Researcher: How does a binder grip helices that mix exposed aromatic and aliphatic side chains with many glutamates? It must cover the greasy patches without leaving charges stranded. The target is the pre-rRNA-processing protein TSR2 homolog from Strongyloidea: MASETVYPQEWKQVVDRVIVSWSGYQLGVDFSSGGPETLAKDEWFKEVVAEYIFTARGLKAEDLEDWLNNVLYTEFNLILEDDSVYPTAVFFLEALGYV

The starting nanobody, numbered sequentially along its chain, is: QVQLVESGGGLVQAGGSLRLSCAASGFTHRILLQAWYRQAPGKEREWVAAITHLRGITKYADSVKGRFTISRDNAKNTVYLQMNSLKPEDTAVYYCYVLSKDTYWGQGTQVTVSA

In silico complex, binder last:
Amino acid sequence: MASETVYPQEWKQVVDRVIVSWSGYQLGVDFSSGGPETLAKDEWFKEVVAEYIFTARGLKAEDLEDWLNNVLYTEFNLILEDDSVYPTAVFFLEALGYV
Amino acid sequence: QVQLVESGGGLVQAGGSLRLSCAASGFTHRILLQAWYRQAPGKEREWVAAITHLRGITKYADSVKGRFTISRDNAKNTVYLQMNSLKPEDTAVYYCYVLSKDTYWGQGTQVTVSA
């Protein structure tokens, strides 16, 4: 059966590496900011980030920042006050261009 | 326009089973994830299970692993929660959740598990 993946495995690997390197987010995961299920949420967060960025047409850094903040708040009870969300959004979009 | 229609809640004895359904319609953007949350009286809403749209990756809260199964009908944007071996502590209002460009919540369906 052919894969149902809409994006290459290379893109998923990039997304995983960016998120793992995202210190503010990882601190939230370390403190279980999304509750006892935070680690399971971390796993699906990587999946939805990869899908959203790859499949959204015309996504700008500001739009991705807003989306990331919404997911972080609603799922992880996390508001990053280190100003890292926008640069991370920019990095995702720049990285997409090389995949 | 966007509609989430939950069904399948009810009263059941401990050890019993229920199957919840949530039909999603009216979305103009890709659905990325469908999930179930629950809220017992006096407690915060808690995540129960999720399934991702593209790869169908399923994840569960530790308290329900092995007892609950989330699944979806690929053709209908409908998510199901099969709840087996129910316990009184599973008593809650269960909410359907959809993540797309925005987040959406259903109105909830009551599940009551009697001892």

Modeller: All the structures and outcomes here are computed, not measured. Changes are always in the binder, and the residues they touch are the target's.

Researcher: Take Arg30→Tyr and Leu32→Val in CDR1, with Ser100→Phe in CDR3. Arg30 lies against Glu51 and Thr55, Leu32 against Val48, Glu51, Tyr52 and Trp67, and Ser100's backbone hydrogen-bonds to Trp67. Is predicted binding stronger or weaker?

Modeller: Weaker, with no reliable placement on the target. Valine may underfill leucine's niche, but the three effects cannot be separated.

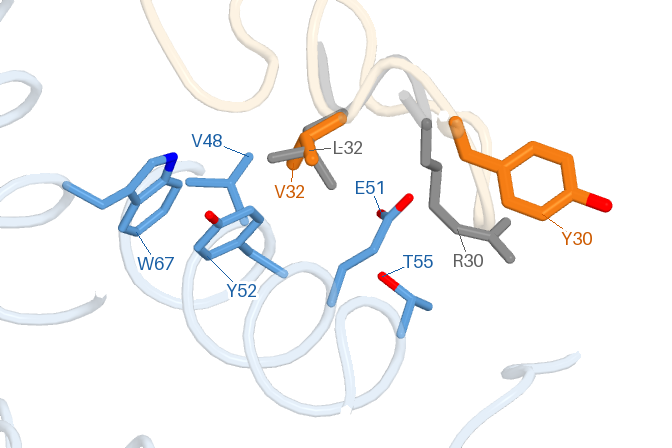
Leu32→Val and Arg30→Tyr near Val48, Glu51, Tyr52 and Trp67, with old side chains gray, new ones orange and target residues blue. Only one of the repeated predictions is pictured each time, with dashes for its possible hydrogen bonds; only those that persist from model to model count as bonds in the text.

Researcher: Thr103 in CDR3 only grazes Asn70 and Thr74. How does Thr103→Ile fare?

Modeller: Far better in the prediction, so it is kept. Isoleucine packs against both, and binder Thr52 gains contact with Glu47. A larger, nonpolar branch probably covers helix surface that threonine hardly reaches.

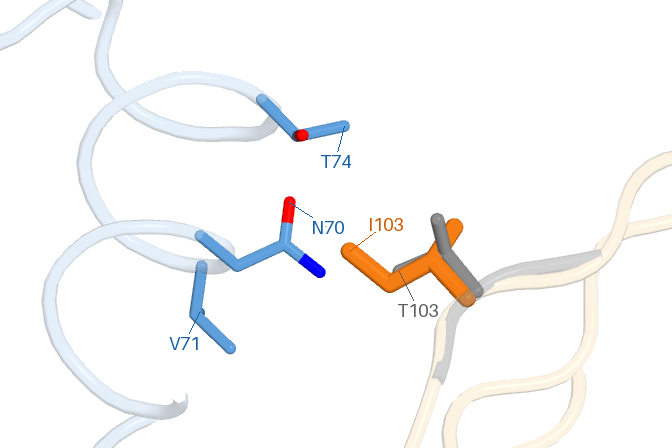
Thr103→Ile beside Asn70, Val71 and Thr74.

Researcher: Leu54 in CDR2 rests on Val6 and Glu51. How does Leu54→Lys compare with the best design so far?

Modeller: Its predicted affinity falls far short. No trustworthy pose emerges, so contacts cannot explain why.

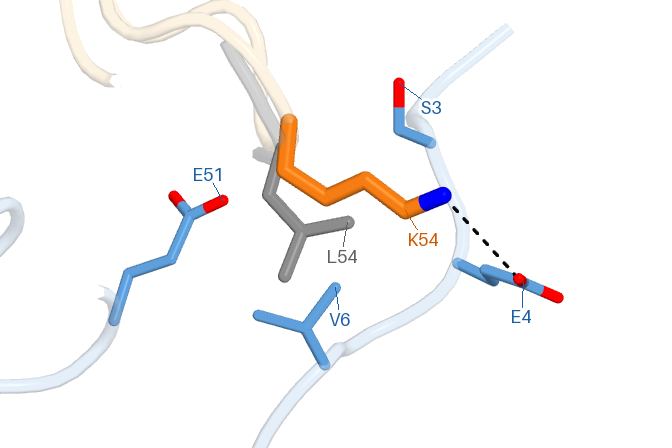
Leu54→Lys near Glu4, Val6 and Glu51.

Researcher: His29 in CDR1 has no steady target contact. What happens with His29→Ser?

Modeller: Predicted affinity holds steady, and histidine stays. Serine makes no lasting contact either, suggesting this position lies outside the interface.

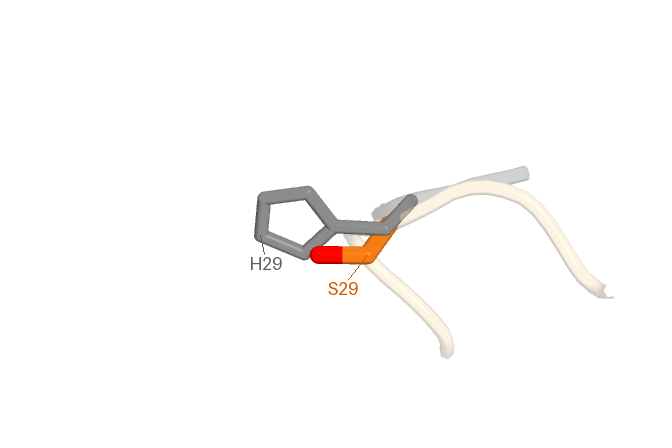
His29→Ser, with no target residue close enough to draw.

Researcher: Leu99 in CDR3 sits against Val48, Trp67 and Val71. Is Leu99→Phe enhancing, reducing or neutral?

Modeller: Strongly affinity-reducing, as modelled, with no dependable pose. The patch is hydrophobic, but a rigid ring may be too bulky for it.

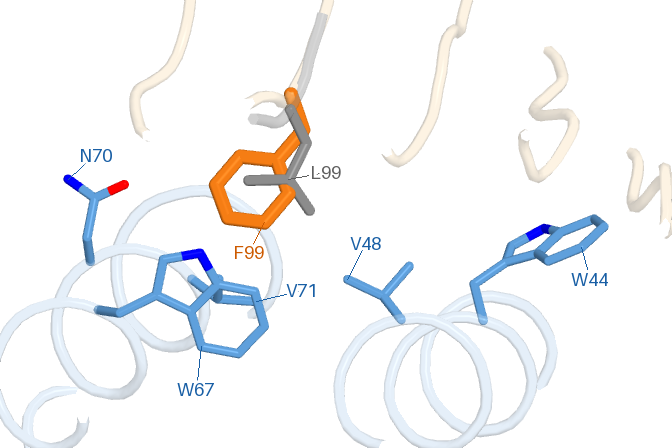
Leu99→Phe among Trp44, Val48, Trp67 and Val71.

Researcher: Now Leu32→Phe, Ile57→Leu and Leu99→Val. Both leucines touch Val48 and Trp67, while Ile57 in CDR2 meets Glu47. True or false: this variant binds about as well as the best design so far?

Modeller: False; predicted binding is far worse, and the placement is uncertain. All three stay hydrophobic, so shape probably matters, though no single change can be blamed.

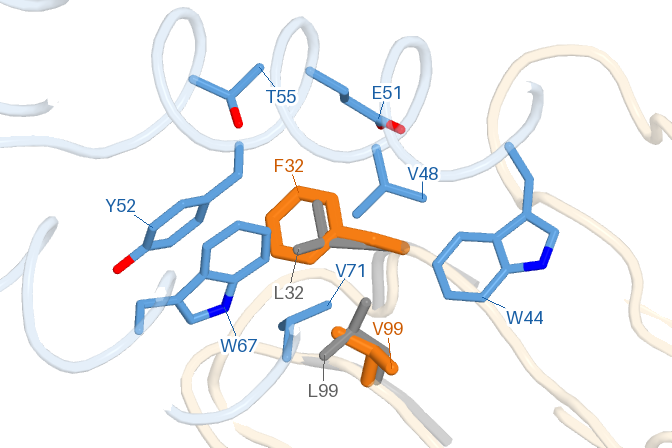
Leu32→Phe and Leu99→Val around Val48, Tyr52, Trp67 and Val71.

Researcher: Lys59 in CDR2 packs against Glu43 and Trp44 and forms a salt bridge with Glu43. Is Lys59→Tyr stronger or weaker?

Modeller: Stronger by prediction, and carried forward. Tyrosine keeps both neighbours, and its ring against Trp44 plausibly outweighs the lost, exposed salt bridge. Binder Arg55 gains a hydrogen bond to Tyr7, while binder Arg30 stops packing on Glu51.

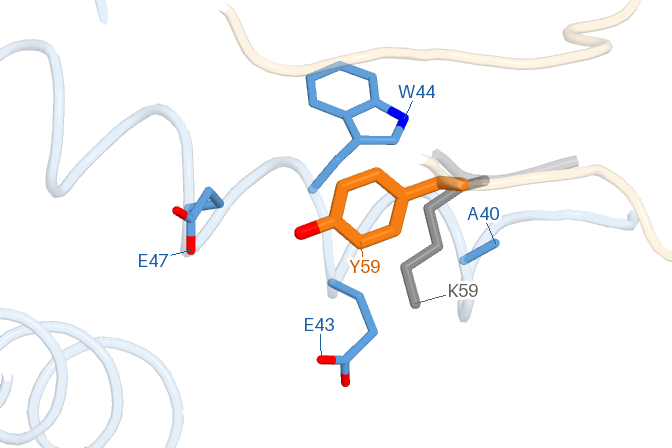
Lys59→Tyr beside Glu43 and Trp44.

Researcher: Ala50 in CDR2 just brushes Trp44. How does Ala50→Leu do?

Modeller: Far worse in the model. Leucine reaches Trp44, but binder Trp47 loses that contact, and binder Leu54 loses Thr5 and Tyr7. The added bulk seems to displace its neighbours.

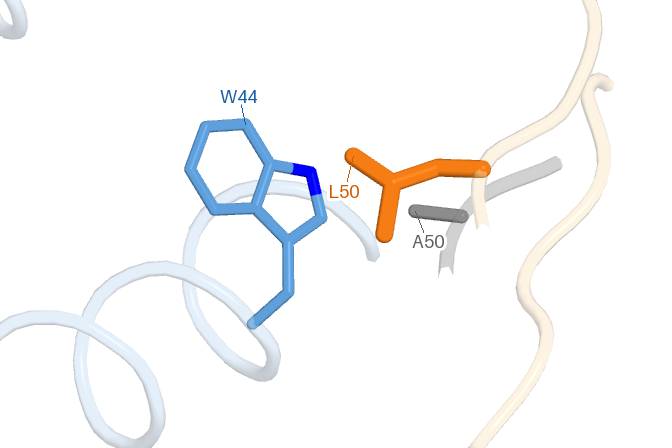
Ala50→Leu next to Trp44.

Researcher: Leu54 now touches Thr5, Val6, Tyr7 and Glu51, with a backbone hydrogen bond to Glu51. How does Leu54→Tyr compare?

Modeller: It closely matches the best design so far in predicted affinity, and is not kept. Tyrosine adds Glu4 and a hydrogen bond to Val6's backbone, and binder Arg30 pairs with Glu51. However, binder Arg55 loses Tyr7 and binder Trp47 loses Trp44, so the effects may cancel.

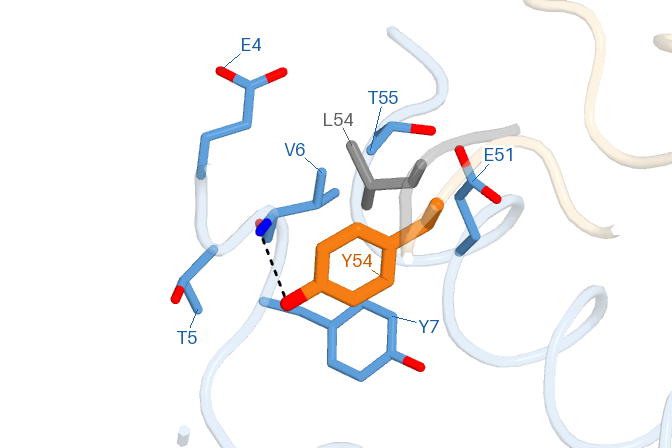
Leu54→Tyr along Glu4, Thr5, Val6, Tyr7 and Glu51.

Researcher: What happens with Leu54→Met, Arg55→Ala and Tyr97→Arg? Leu54 has those same contacts, Arg55 bonds to Tyr7 and Glu47, and Tyr97 in CDR3 hydrogen-bonds to Glu75.

Modeller: Computed affinity falls sharply. Arg97 bonds to Thr74 and Glu75, but Met54 retains only packing on Val6 and Glu51, and Ala55 holds nothing. Losing Arg55's salt bridge and hydrogen bond may contribute.

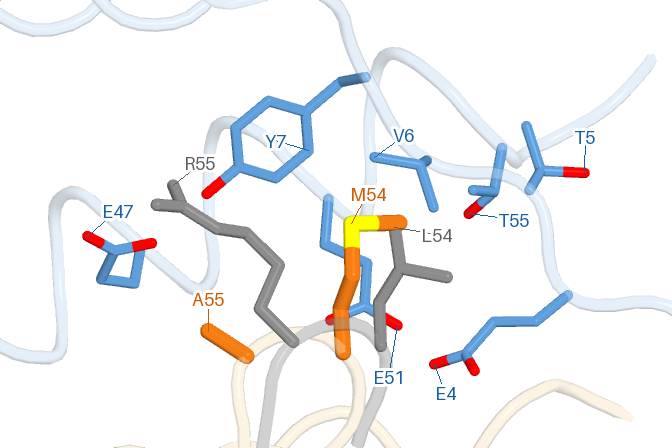
Leu54→Met and Arg55→Ala near Val6, Tyr7, Glu47 and Glu51.

Researcher: Classify Arg30→Lys, Leu54→Asn and Tyr59→Arg. Arg30 hydrogen-bonds to Thr55, Leu54 spans Thr5 to Tyr7 and Glu51, and Tyr59 covers Glu43 and Trp44.

Modeller: Markedly affinity-reducing, by prediction. Lys30 trades Thr55 for a salt bridge with Glu51, Arg59 adds Ala40, and Asn54 keeps only Val6. Binder Arg55 loses Tyr7 and binder Trp47 loses Trp44. Extra positive charge apparently cannot offset the lost packing.

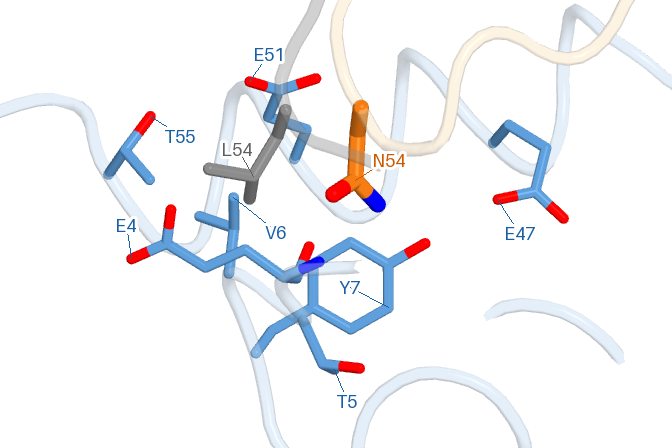
Leu54→Asn near Thr5, Val6, Tyr7 and Glu51.

Researcher: Consider Leu54→Lys, Tyr97→His and Leu99→Ile. Leu54 lies on Thr5 to Tyr7 and Glu51, Tyr97 bonds to Glu75, and Leu99 touches Val48, Trp67 and Val71. Is it true that binding stays about equal?

Modeller: False; it is predicted to bind better, and all three are kept. Lys54 touches Val6 and forms a salt bridge with Glu4, His97 preserves the Glu75 hydrogen bond, and Ile99 shifts to Trp44 and Glu75. Binder Arg30 pairs with Glu51 and binder Tyr37 bonds to Lys41, though binder Ile57 loosens from Glu47. Lys54 alone fared far worse before Tyr59 arrived, so its value probably depends on context, and no one change earns the credit.

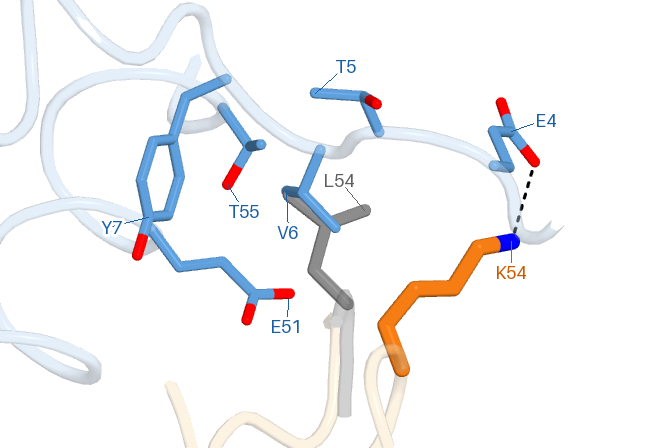
Leu54→Lys near Glu4, Val6 and Glu51.

Researcher: Next are Leu32→Met, Tyr59→Asn and Lys101→Trp. Leu32 contacts Val48, Glu51, Tyr52 and Trp67, Tyr59 covers Glu43 and Trp44, and Lys101 in CDR3 skims Tyr52 and Trp67. Stronger or weaker?

Modeller: Much weaker as predicted, and the binder docks differently. Met32 keeps only Tyr52 and Trp67, Asn59 moves to the target's Ala56 to Gly58, and Trp101 meets Lys41, Trp44 and Glu75. Together they seem to disfavor the original fit.

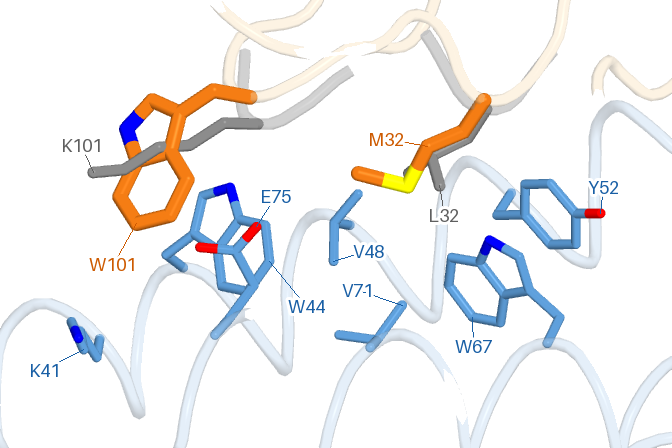
Leu32→Met and Lys101→Trp near Trp44, Tyr52, Trp67 and Glu75, with the old binder laid onto the new pose.

Researcher: How do Leu33→Tyr, Ile57→Val and Ile99→Val fare together? Leu33 in CDR1 rests on Trp44 and Val48, Ile57 grazes Glu47, and Ile99 meets Trp44 and Glu75.

Modeller: Far worse, computationally. Tyr33 keeps both partners and hydrogen-bonds to Trp44, but Val57 has no steady contact and Val99 packs only on Trp67. The shorter side chains may leave gaps, or tyrosine may crowd the centre.

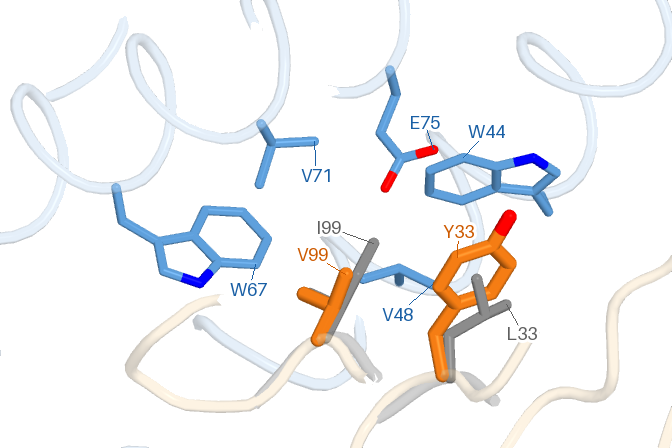
Ile99→Val and Leu33→Tyr around Trp44, Val48, Trp67 and Glu75.

Researcher: How do Lys54→His, Tyr59→His and Ile103→Pro compare with the best design so far? Lys54 touches Glu4 and Val6, Tyr59 Glu43 and Trp44, and Ile103 Asn70, Val71 and Thr74.

Modeller: Predicted affinity is about level, and none is kept. His54 hydrogen-bonds to the backbone of Val6 and Tyr7, His59 adds a bond to Glu47, and binder His53 bonds to Glu4 and Glu51. These may balance the lost salt bridges of binder positions 54 and 55, and Pro103's loss of Val71.

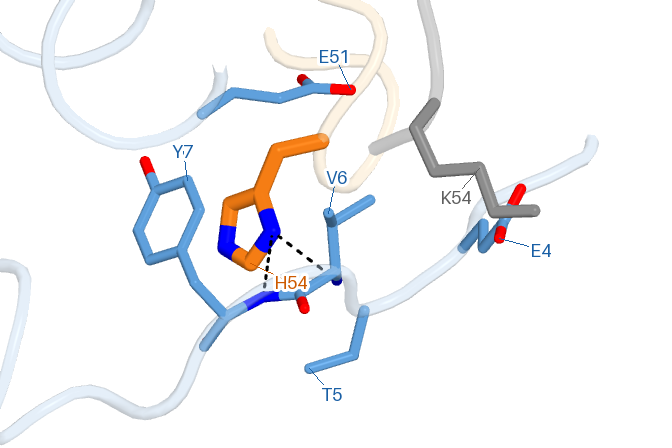
Lys54→His beside Thr5, Val6, Tyr7 and Glu51, with the old binder laid onto the new pose.

Researcher: What follows from Ile57→Arg, Tyr59→Asp and Ile99→Phe? Ile57 brushes Glu47, while Tyr59 touches Glu43 and Trp44, and Ile99 Trp44 and Glu75.

Modeller: Predicted affinity drops steeply, with no credible pose. Aspartate may be repelled by Glu43, and phenylalanine at 99 was already unfavorable alone.

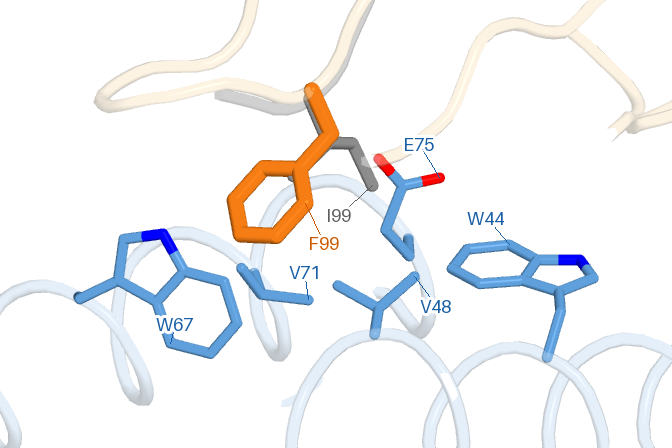
Ile99→Phe near Trp44, Val48, Trp67 and Glu75, with the variant laid onto the earlier design's pose.

Researcher: How would you class Leu33→Ile, Ala50→Met and Lys54→Ile? Leu33 packs against Trp44 and Val48, Ala50 hardly reaches Trp44, and Lys54 pairs with Glu4.

Modeller: Strongly affinity-reducing in the model. Ile33 merely grazes Val48, Met50 presses on Trp44, and Ile54 touches Glu4, Val6 and Glu51 without a salt bridge. Binder Arg30 loses Glu51 and binder Tyr37 loses Lys41. Bulk at 50 is again a suspect.

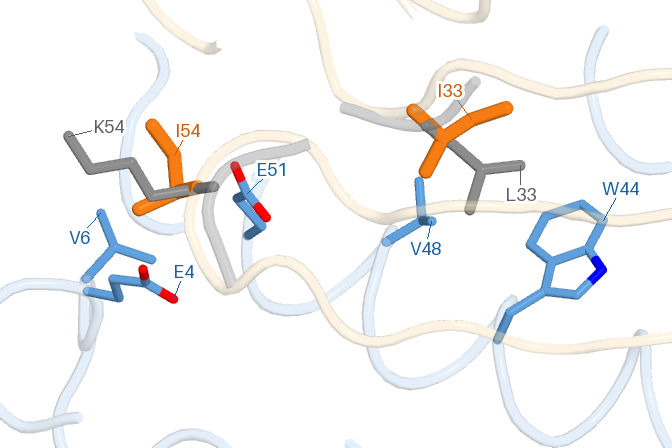
Lys54→Ile and Leu33→Ile near Glu4, Val6, Trp44 and Val48.

Researcher: Take Arg30→Pro, Ile99→Leu and Ile103→Pro. Arg30 bonds to Glu51 and Thr55, Ile99 touches Trp44 and Glu75, and Ile103 Asn70, Val71 and Thr74. About equal binding, true or false?

Modeller: False; it is expected to bind far worse. Pro30 has no steady contact, Leu99 packs only on Val71, and Pro103 loses Val71, though binder Lys101 gains a backbone bond to Trp67. Since Pro103 appeared in a neutral variant, losing Arg30 is a plausible but unisolated cause.

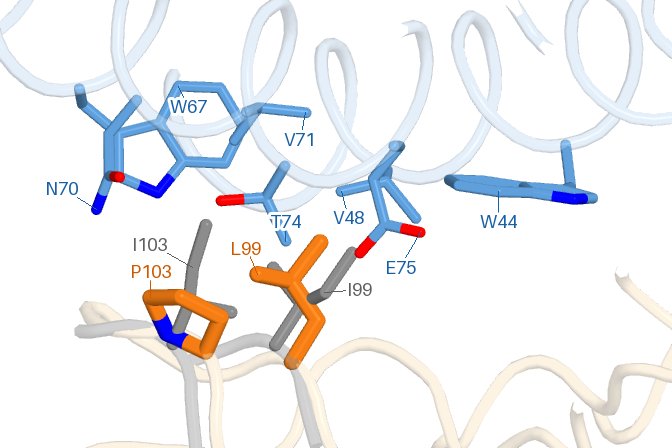
Ile99→Leu and Ile103→Pro near Trp44, Asn70, Val71 and Thr74.

Researcher: Which design is best overall?

Modeller: The one with Leu54→Lys, Lys59→Tyr, Tyr97→His, Leu99→Ile and Thr103→Ile, predicted to bind far better than the start, with a confident interface: QVQLVESGGGLVQAGGSLRLSCAASGFTHRILLQAWYRQAPGKEREWVAAITHKRGITYYADSVKGRFTISRDNAKNTVYLQMNSLKPEDTAVYYCHVISKDIYWGQGTQVTVSA

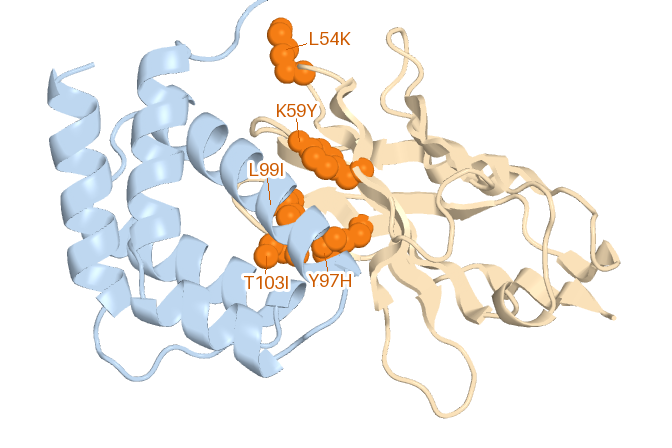
The final complex, with the target pale blue, the binder pale orange and changed side chains as orange spheres.

Researcher: So what does this target want from a binder?

Modeller: The predictions favor a closely fitted hydrophobic centre: binder Leu32, Leu33, Trp47 and Ile99 over the target's Trp44, Val48, Tyr52 and Trp67. Single changes best support isoleucine at 103, against Asn70 and Thr74, and tyrosine at 59, against Glu43 and Trp44.

Around that centre, they favor partners for the glutamates: binder Arg30 for Glu51, Arg55 for Glu47, and hydrogen-bond donors at 37 and 97 for Glu75. Position 54 accepts leucine or tyrosine, and lysine in the right context. They disfavor enlarging Ala50 and putting phenylalanine at 99 and, less certainly because the changes came in groups, reshaping Leu32 or Leu33, removing either arginine, or placing an acid at 59.